# Editing a nanobody against a DUF5615 family PIN-like protein

The target was a DUF5615 family PIN-like protein from Truepera sp.

Target sequence: MKFLTDEHIPPALLRGLLRERPKLDIAEVRKAGLVGKPDPLILERAAAEGRILITRDVSTMPDYAYARVKAGLPMPGVFIWRRKASIGEVLASLLLITAVSQEEEWDQQVIYVPLD

Starting nanobody, numbered sequentially rather than by an antibody scheme: QVQLQESGGGLVQAGGSLRLSCAASGRDFDIFLMGWFRQAPGKEREFVAAIFGFRNRTNYADSVKGRFTISRDNAKNTVYLQMNSLKPEDTAVYYCAAIVMDEDRGFYLYWGQGTQVTVSS

Computed backbone of the complex, before any changes:
């Protein structure tokens, strides 16, 4: 399963994911030169690389993701960190998701993590 | 709101078989994914098998591939786990889980109460 994380995702989440799932392919907006780029460009990079976007942007990212789906553009998935959720809750939810599913199950979906 | 009820657990000798059932009930829900997890004493809950609600796609943990089969009965809104060639290592409480979607595109995780499976050597 391939991810792209935005610059607001704490490095501790990535470390926790890779500790339990060492074969996860996680790219970071910070290291890809995308810091400060608009949401549509971040979504386009995620789609071009076949990555599910993990983001803390609850405000505008869902609308841009849905707009890509409506336009027939690739959107491998967006996982949105719920506002008051802890790193521990989000990590547990992502570990469950990666255990139960393959990345194509989330194609064109916007979900909020933790689940529930 | 969704309720999950497991059944079919019990005691079985190594090499034997059991079939677990999980019936989903409630109002106005779409099942995105249903699956089984298990937890042995002193261990973390681990994934066993899942079935995707829209595509009938299945996924299995490596430890159960070729021995366990997950299936659905759409008429009964029920998921089954057929467990063959059981080993003492399969002893655990088995939990049904469901990821459901509501009409507002929310995704929610529900758990059953669990059913004990004990495999004697």
């Amino acid at each position: 399963m391939k991810f792209l994380t935005d610059e607001h995702i704490p490095p501790a989440l990535l470390r926790g994911l890779l500790r339990e799932r060492p074969k996860l392919d996680i790219a970071e907006v910070r290291k890809a030169g995308l810091v400060g780029k608009p949401d549509p460009l971040i979504l386009e990079r995620a789609a071009a690389e076949g990555r599910i976007l993990i983001t803390r942007d609850v405000s505008t990212m869902p609308d841009y993701a849905y707009a890509r789906v409506k336009a027939g553009l690739p959107m491998p998935g967006v996982f949105i960190w719920r506002r008051k959720a802890s790193i521990g809750e989000v990590l547990a939810s992502l570990l469950l998701i990666t255990a139960v599913s393959q990345e194509e199950e989330w194609d064109q979906q916007v979900i909020y993590v933790p689940l529930d | 709101q969704v309720q999950l009820q497991e059944s079919g657990g019990g005691l079985v000798q190594a090499g034997g078989s059991l079939r677990l059932s999980c019936a989903a009930s409630g109002r106005d829900f779409d099942i995105f994914l249903m699956g089984w997890f298990r937890q042995a004493p002193g261990k973390e809950r681990e994934f066993v098998a899942a079935i995707f609600g829209f595509r009938n796609r299945t996924n299995y943990a490596d430890s159960v591939k070729g021995r366990f089969t997950i299936s659905r009965d759409n008429a009964k809104n029920t998921v089954y786990l057929q467990m063959n060639s059981l080993k003492p290592e399969d002893t655990a409480v088995y939990y049904c889980a469901a990821i459901v979607m509501d009409e507002d595109r929310g995704f929610y995780l529900y758990w059953g109460q669990g059913t004990q499976v004990t495999v004697s050597s």

Every structure and every effect on binding described here came from computation, not experiment.

1. The nanobody edits F52M/R57A/Y108L were computed to be unfavorable, so the starting design remained the parent. Binder R57 had formed salt bridges with target E104 and E105 and a hydrogen bond to Q102, while binder F52 and Y108 had rested against target E105 and D116, respectively. Alanine cannot replace those polar interactions, but the variant could not be placed reliably, leaving the cause uncertain.

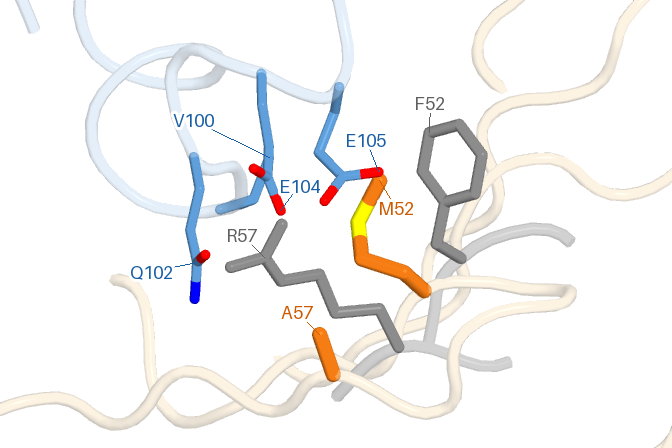
F52M and R57A with target V100, Q102, E104 and E105, showing old side chains in gray, new ones in orange and target residues in blue. Each close-up shows one of several predicted models, with close polar atoms joined by dashes; the discussion ignores those that don't recur across predictions.

2. F52G/F107W/L109M was computed to be favorable and became the parent. Binder W107 kept phenylalanine's contacts with target W106 and I111, reached L115 and hydrogen-bonded to Q109. Binder M109 extended beyond target L115 to S93 and L96, while binder G52 gave up target E105, and the pose shifted. The larger ring and longer chain plausibly covered the nonpolar surface better, although no edit was isolated.

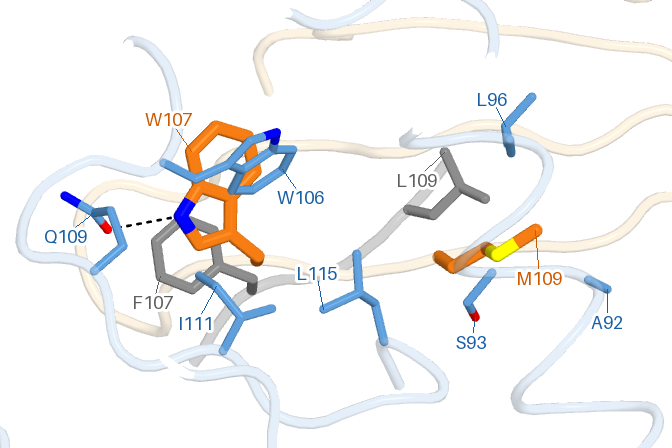
F107W and L109M with target A92, S93, L96, W106, Q109, I111 and L115.

3. F54N/I99F/M109R was computed to be strongly unfavorable and was discarded. Binder F54 had contacted target E105, and binder I99 and M109 had both lain against target L96 and L115. No dependable pose emerged, but a bulky ring and a charge probably suited that leucine patch poorly.

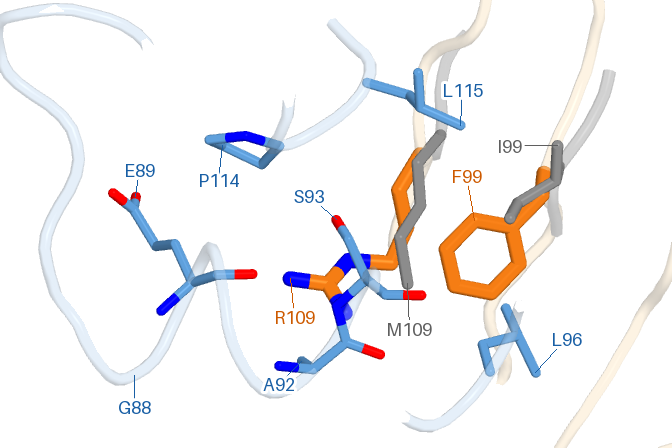
M109R and I99F laid onto the parent's pose, with target G88, E89, A92, S93, L96, P114 and L115.

4. For F32Q/I51L/N59V, the computed effect was unfavorable, and the parent stood. Binder Q32 lost the ring's contacts with target S101, E105 and W106. Binder V59 touched target R21 and A99 but lacked asparagine's hydrogen bond to the A99 backbone. Either loss could have mattered; binder position 51 still only grazed target V100.

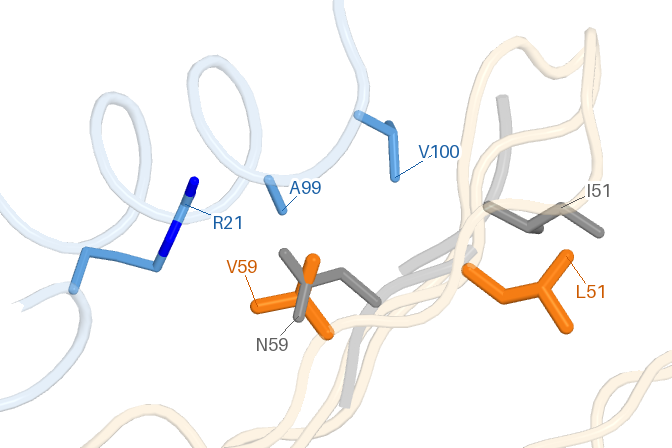
N59V and I51L with target R21, A99 and V100.

5. F32T/I51M/M109L was also computed to be unfavorable and was dropped. Binder T32 made no lasting contact, and M51 stayed marginal. Binder L109 only brushed target S93 and L115 and lost L96, suggesting that methionine's reach was useful, though the missing binder F32 ring may also have contributed.

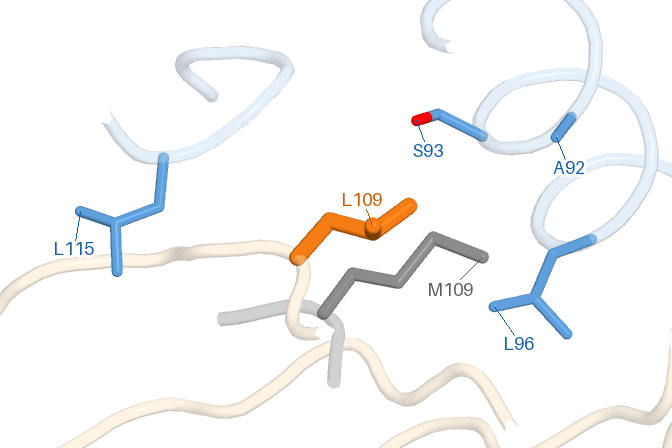
M109L with target A92, S93, L96 and L115.

6. F54D alone was computed to be favorable and was carried forward. Binder F54 had leaned on target E105 and made a backbone hydrogen bond to it, whereas D54 had no persistent partner. Elsewhere, binder R57 gained a hydrogen bond to the backbone of target V100, so the benefit may have come indirectly, through an adjustment of the CDR2 loop.

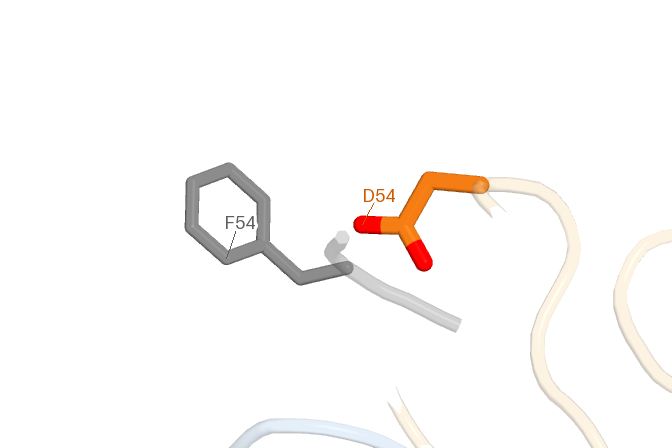
F54D, with the parent laid onto the new pose and no target residue near enough to draw.

7. Y108H was computed to be favorable and entered the parent. Like tyrosine, binder H108 lay against target D116, but it also hydrogen-bonded to that residue's backbone. The smaller ring probably put a polar group at a more suitable distance.

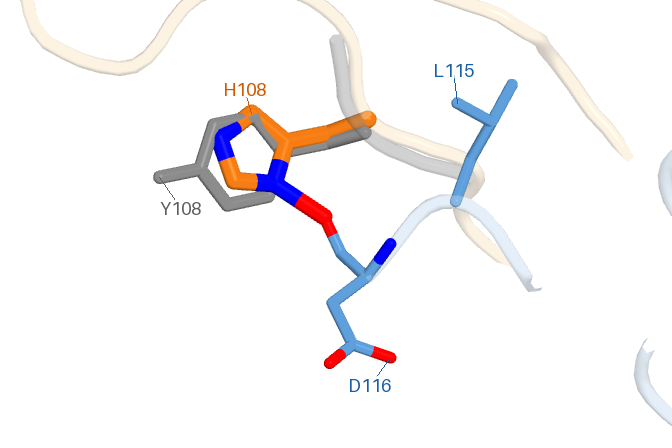
Y108H with target L115 and D116.

8. The computed effect of M34L/G53P/M101K was favorable, and all three edits were kept. Binder position 34 only skimmed target L96 before and after, and binder positions 53 and 101 held no stable contact. Binder F47 gained target L95, while binder F32 lost target W106. These contacts did not clearly explain the improvement.

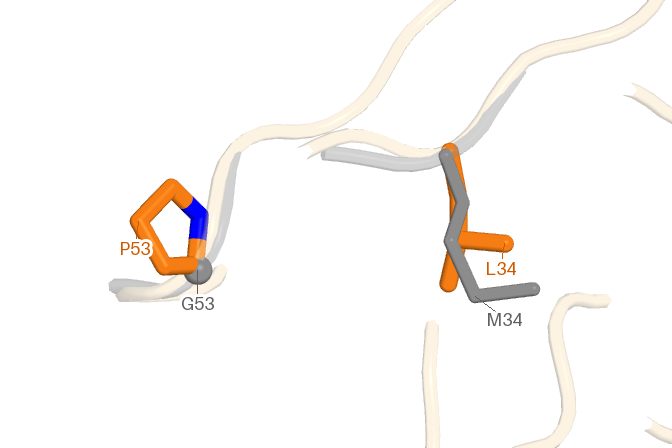
M34L and G53P, with no target residue near enough to draw.

9. L33F/G35W/H108M was computed to be strongly unfavorable and was set aside. Binder L33 had fitted against target L96, V100 and S101, with binder G35 just reaching target L96. Large rings may have crowded that space, and binder H108's hydrogen bond to the target D116 backbone may have been lost, but no reliable pose supported either inference.

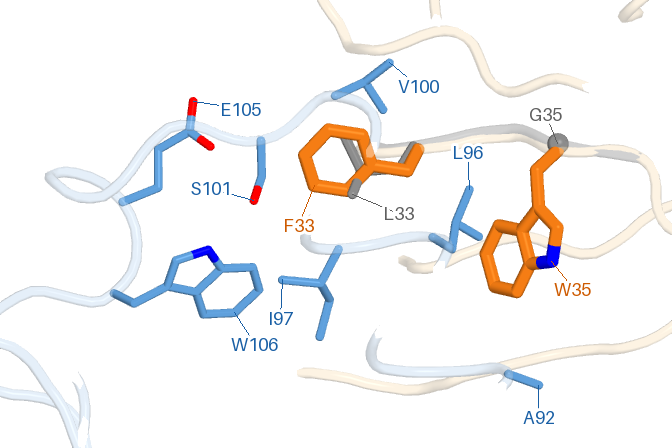
L33F and G35W laid onto the parent's pose, with target A92, L96, I97, V100, S101, E105 and W106.

10. A50I/W107Y/M109V, computed to be strongly unfavorable, left the parent unchanged. Binder A50 had met target V100, binder W107 had spanned target W106, I111 and L115, and binder M109 had covered target S93, L96 and L115. The variant's placement was uncertain; added bulk at the first site and reduced reach at the others were plausible causes.

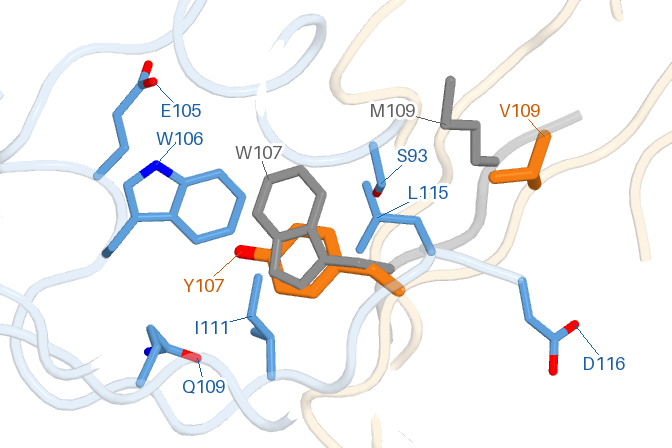
W107Y and M109V with target S93, E105, W106, Q109, I111, L115 and D116.

11. I31K/R57N/R105G was computed to be favorable and became the parent. Binder N57 lost target Q102 but kept the hydrogen bond to the V100 backbone, so a short neutral residue sufficed for that bond. Binder G105 grazed target Q109, and binder K31 found no steady partner. Binder M109 gained target A92, but binder F32, L33 and N59 each lost an interaction, leaving the source of the gain unclear.

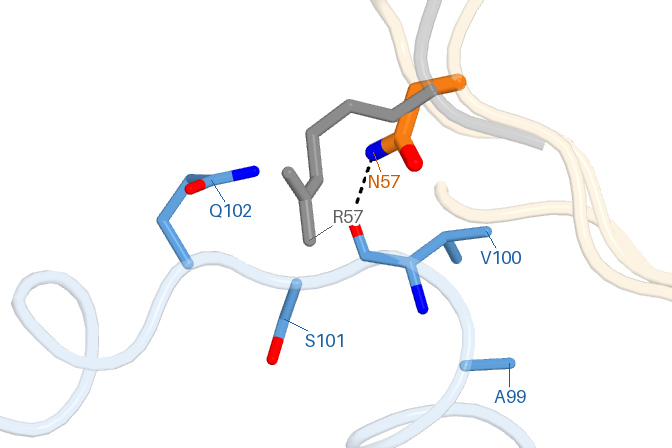
R57N with target A99, V100, S101 and Q102.

12. With L33Q/L34E/G35M, the computed outcome was strongly unfavorable, and the parent was retained. Binder L33 had covered target V100 and S101, while binder L34 and G35 lay at the edge of target L96. The variant had no trustworthy pose, but added polarity, charge and bulk probably fitted this largely nonpolar region badly.

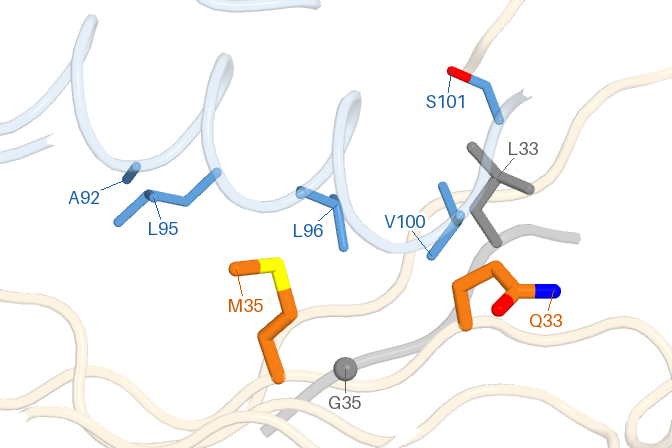
L33Q and G35M with target A92, L95, L96, V100 and S101.

13. G52L alone was computed to be strongly unfavorable and was rejected. Leucine pressed against target V100, which glycine had scarcely reached, and binder F37 gained target L96. However, binder N57 lost its hydrogen bond to the target V100 backbone, and binder L33 and F47 lost target S101 and R21, respectively. Filling the space apparently displaced more useful interactions.

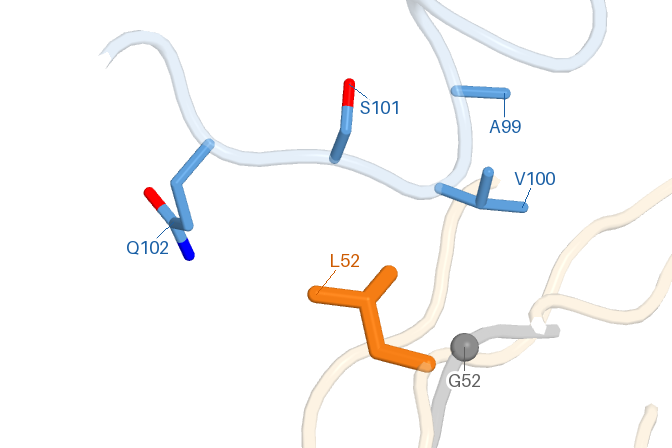
G52L with target A99, V100, S101 and Q102.

14. G35M/N57F/N59Q was computed to be strongly unfavorable and was not kept. Binder N57 and N59 had hydrogen-bonded to the target's V100 backbone and R21, respectively. The variant adopted a different pose, with all three new residues against target L41 and binder Q59 hydrogen-bonded to target K37. Lost polar anchors or crowding at binder position 35 may have disfavored the earlier site.

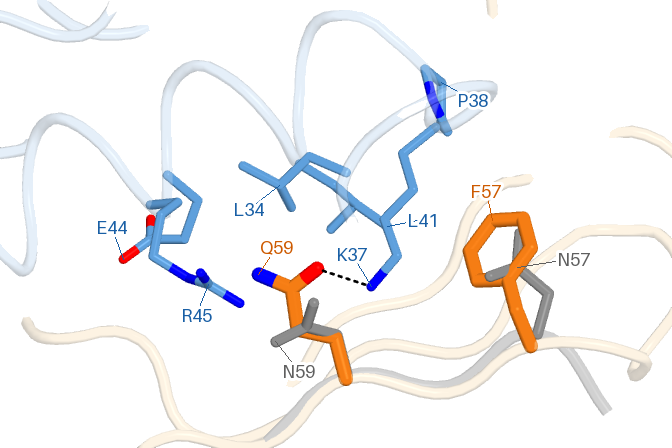
N57F and N59Q, with the parent laid onto the new pose, beside target L34, K37, P38, L41, E44 and R45.

15. L33E/L34M/G105N was computed to be unfavorable, so the parent stayed. Binder E33 still contacted target V100 and S101 but brought a negative charge near target E105, and binder E46 approached target E20. Repulsion was therefore a plausible cost. Binder M34 remained peripheral, and binder N105 lost glycine's faint contact with target Q109.

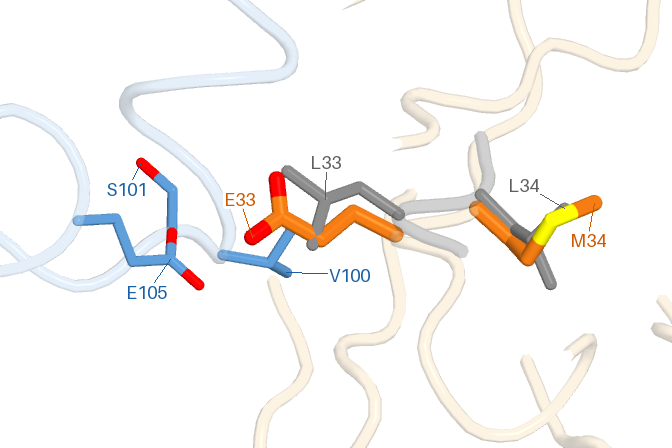
L33E and L34M with target V100, S101 and E105.

16. For G35I/A50L/A97L, the computed effect was strongly unfavorable, and the edits were discarded. Binder G35 and A97 had bordered target L96, and binder A50 had sat against target V100. Enlarging all three probably left too little room for the target helix, although the complex could not be modelled with confidence.

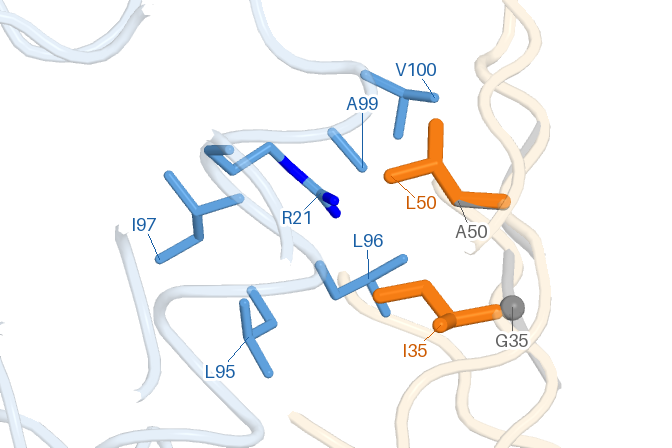
A50L and G35I laid onto the parent's pose, with target R21, L95, L96, I97, A99 and V100.

The best design overall was variant 11, which was computed to be far more favorable than the start and had a confidently predicted interface. It carried I31K/M34L/F52G/G53P/F54D/R57N/M101K/R105G/F107W/Y108H/L109M.

Final sequence: QVQLQESGGGLVQAGGSLRLSCAASGRDFDKFLLGWFRQAPGKEREFVAAIGPDRNNTNYADSVKGRFTISRDNAKNTVYLQMNSLKPEDTAVYYCAAIVKDEDGGWHMYWGQGTQVTVSS

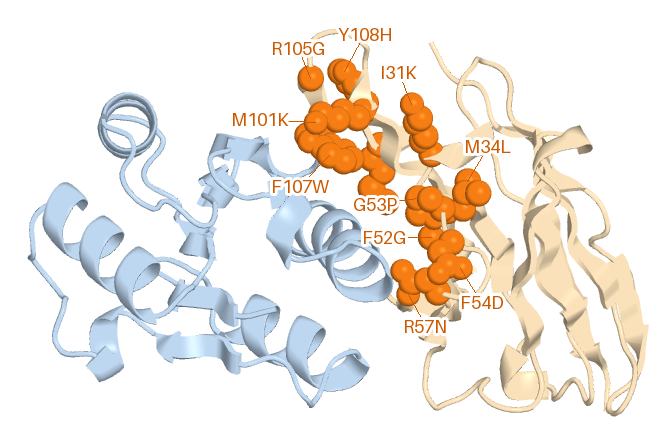
The final complex, with the target pale blue, the binder pale orange and side chains that differ from the start as orange spheres.

The predictions favored nonpolar coverage of the target's A92–V100 helix and neighboring W106, I111 and L115. In the binder's CDR3, this meant a large aromatic at 107, flexible methionine at 109 and aliphatic isoleucine at 99, supported by L33 and framework F37, F47 and W111.

Around that patch, they favored polar side chains with matching partners: binder N57 and H108 for the target V100 and D116 backbones, binder N59 for target R21, and binder K101, which formed a salt bridge with target E105 in the final model. Aspartate was preferred to phenylalanine at binder position 54 despite lacking steady contact.

The clearest thing to avoid was bulk in place of binder G52. Combined edits also argued, less directly, against enlarging binder G35, A50 or A97, removing the F32 ring, or placing a charge at 33 or 109. The favored binder left room for target L96 and V100 with small residues and surrounded them with larger nonpolar ones.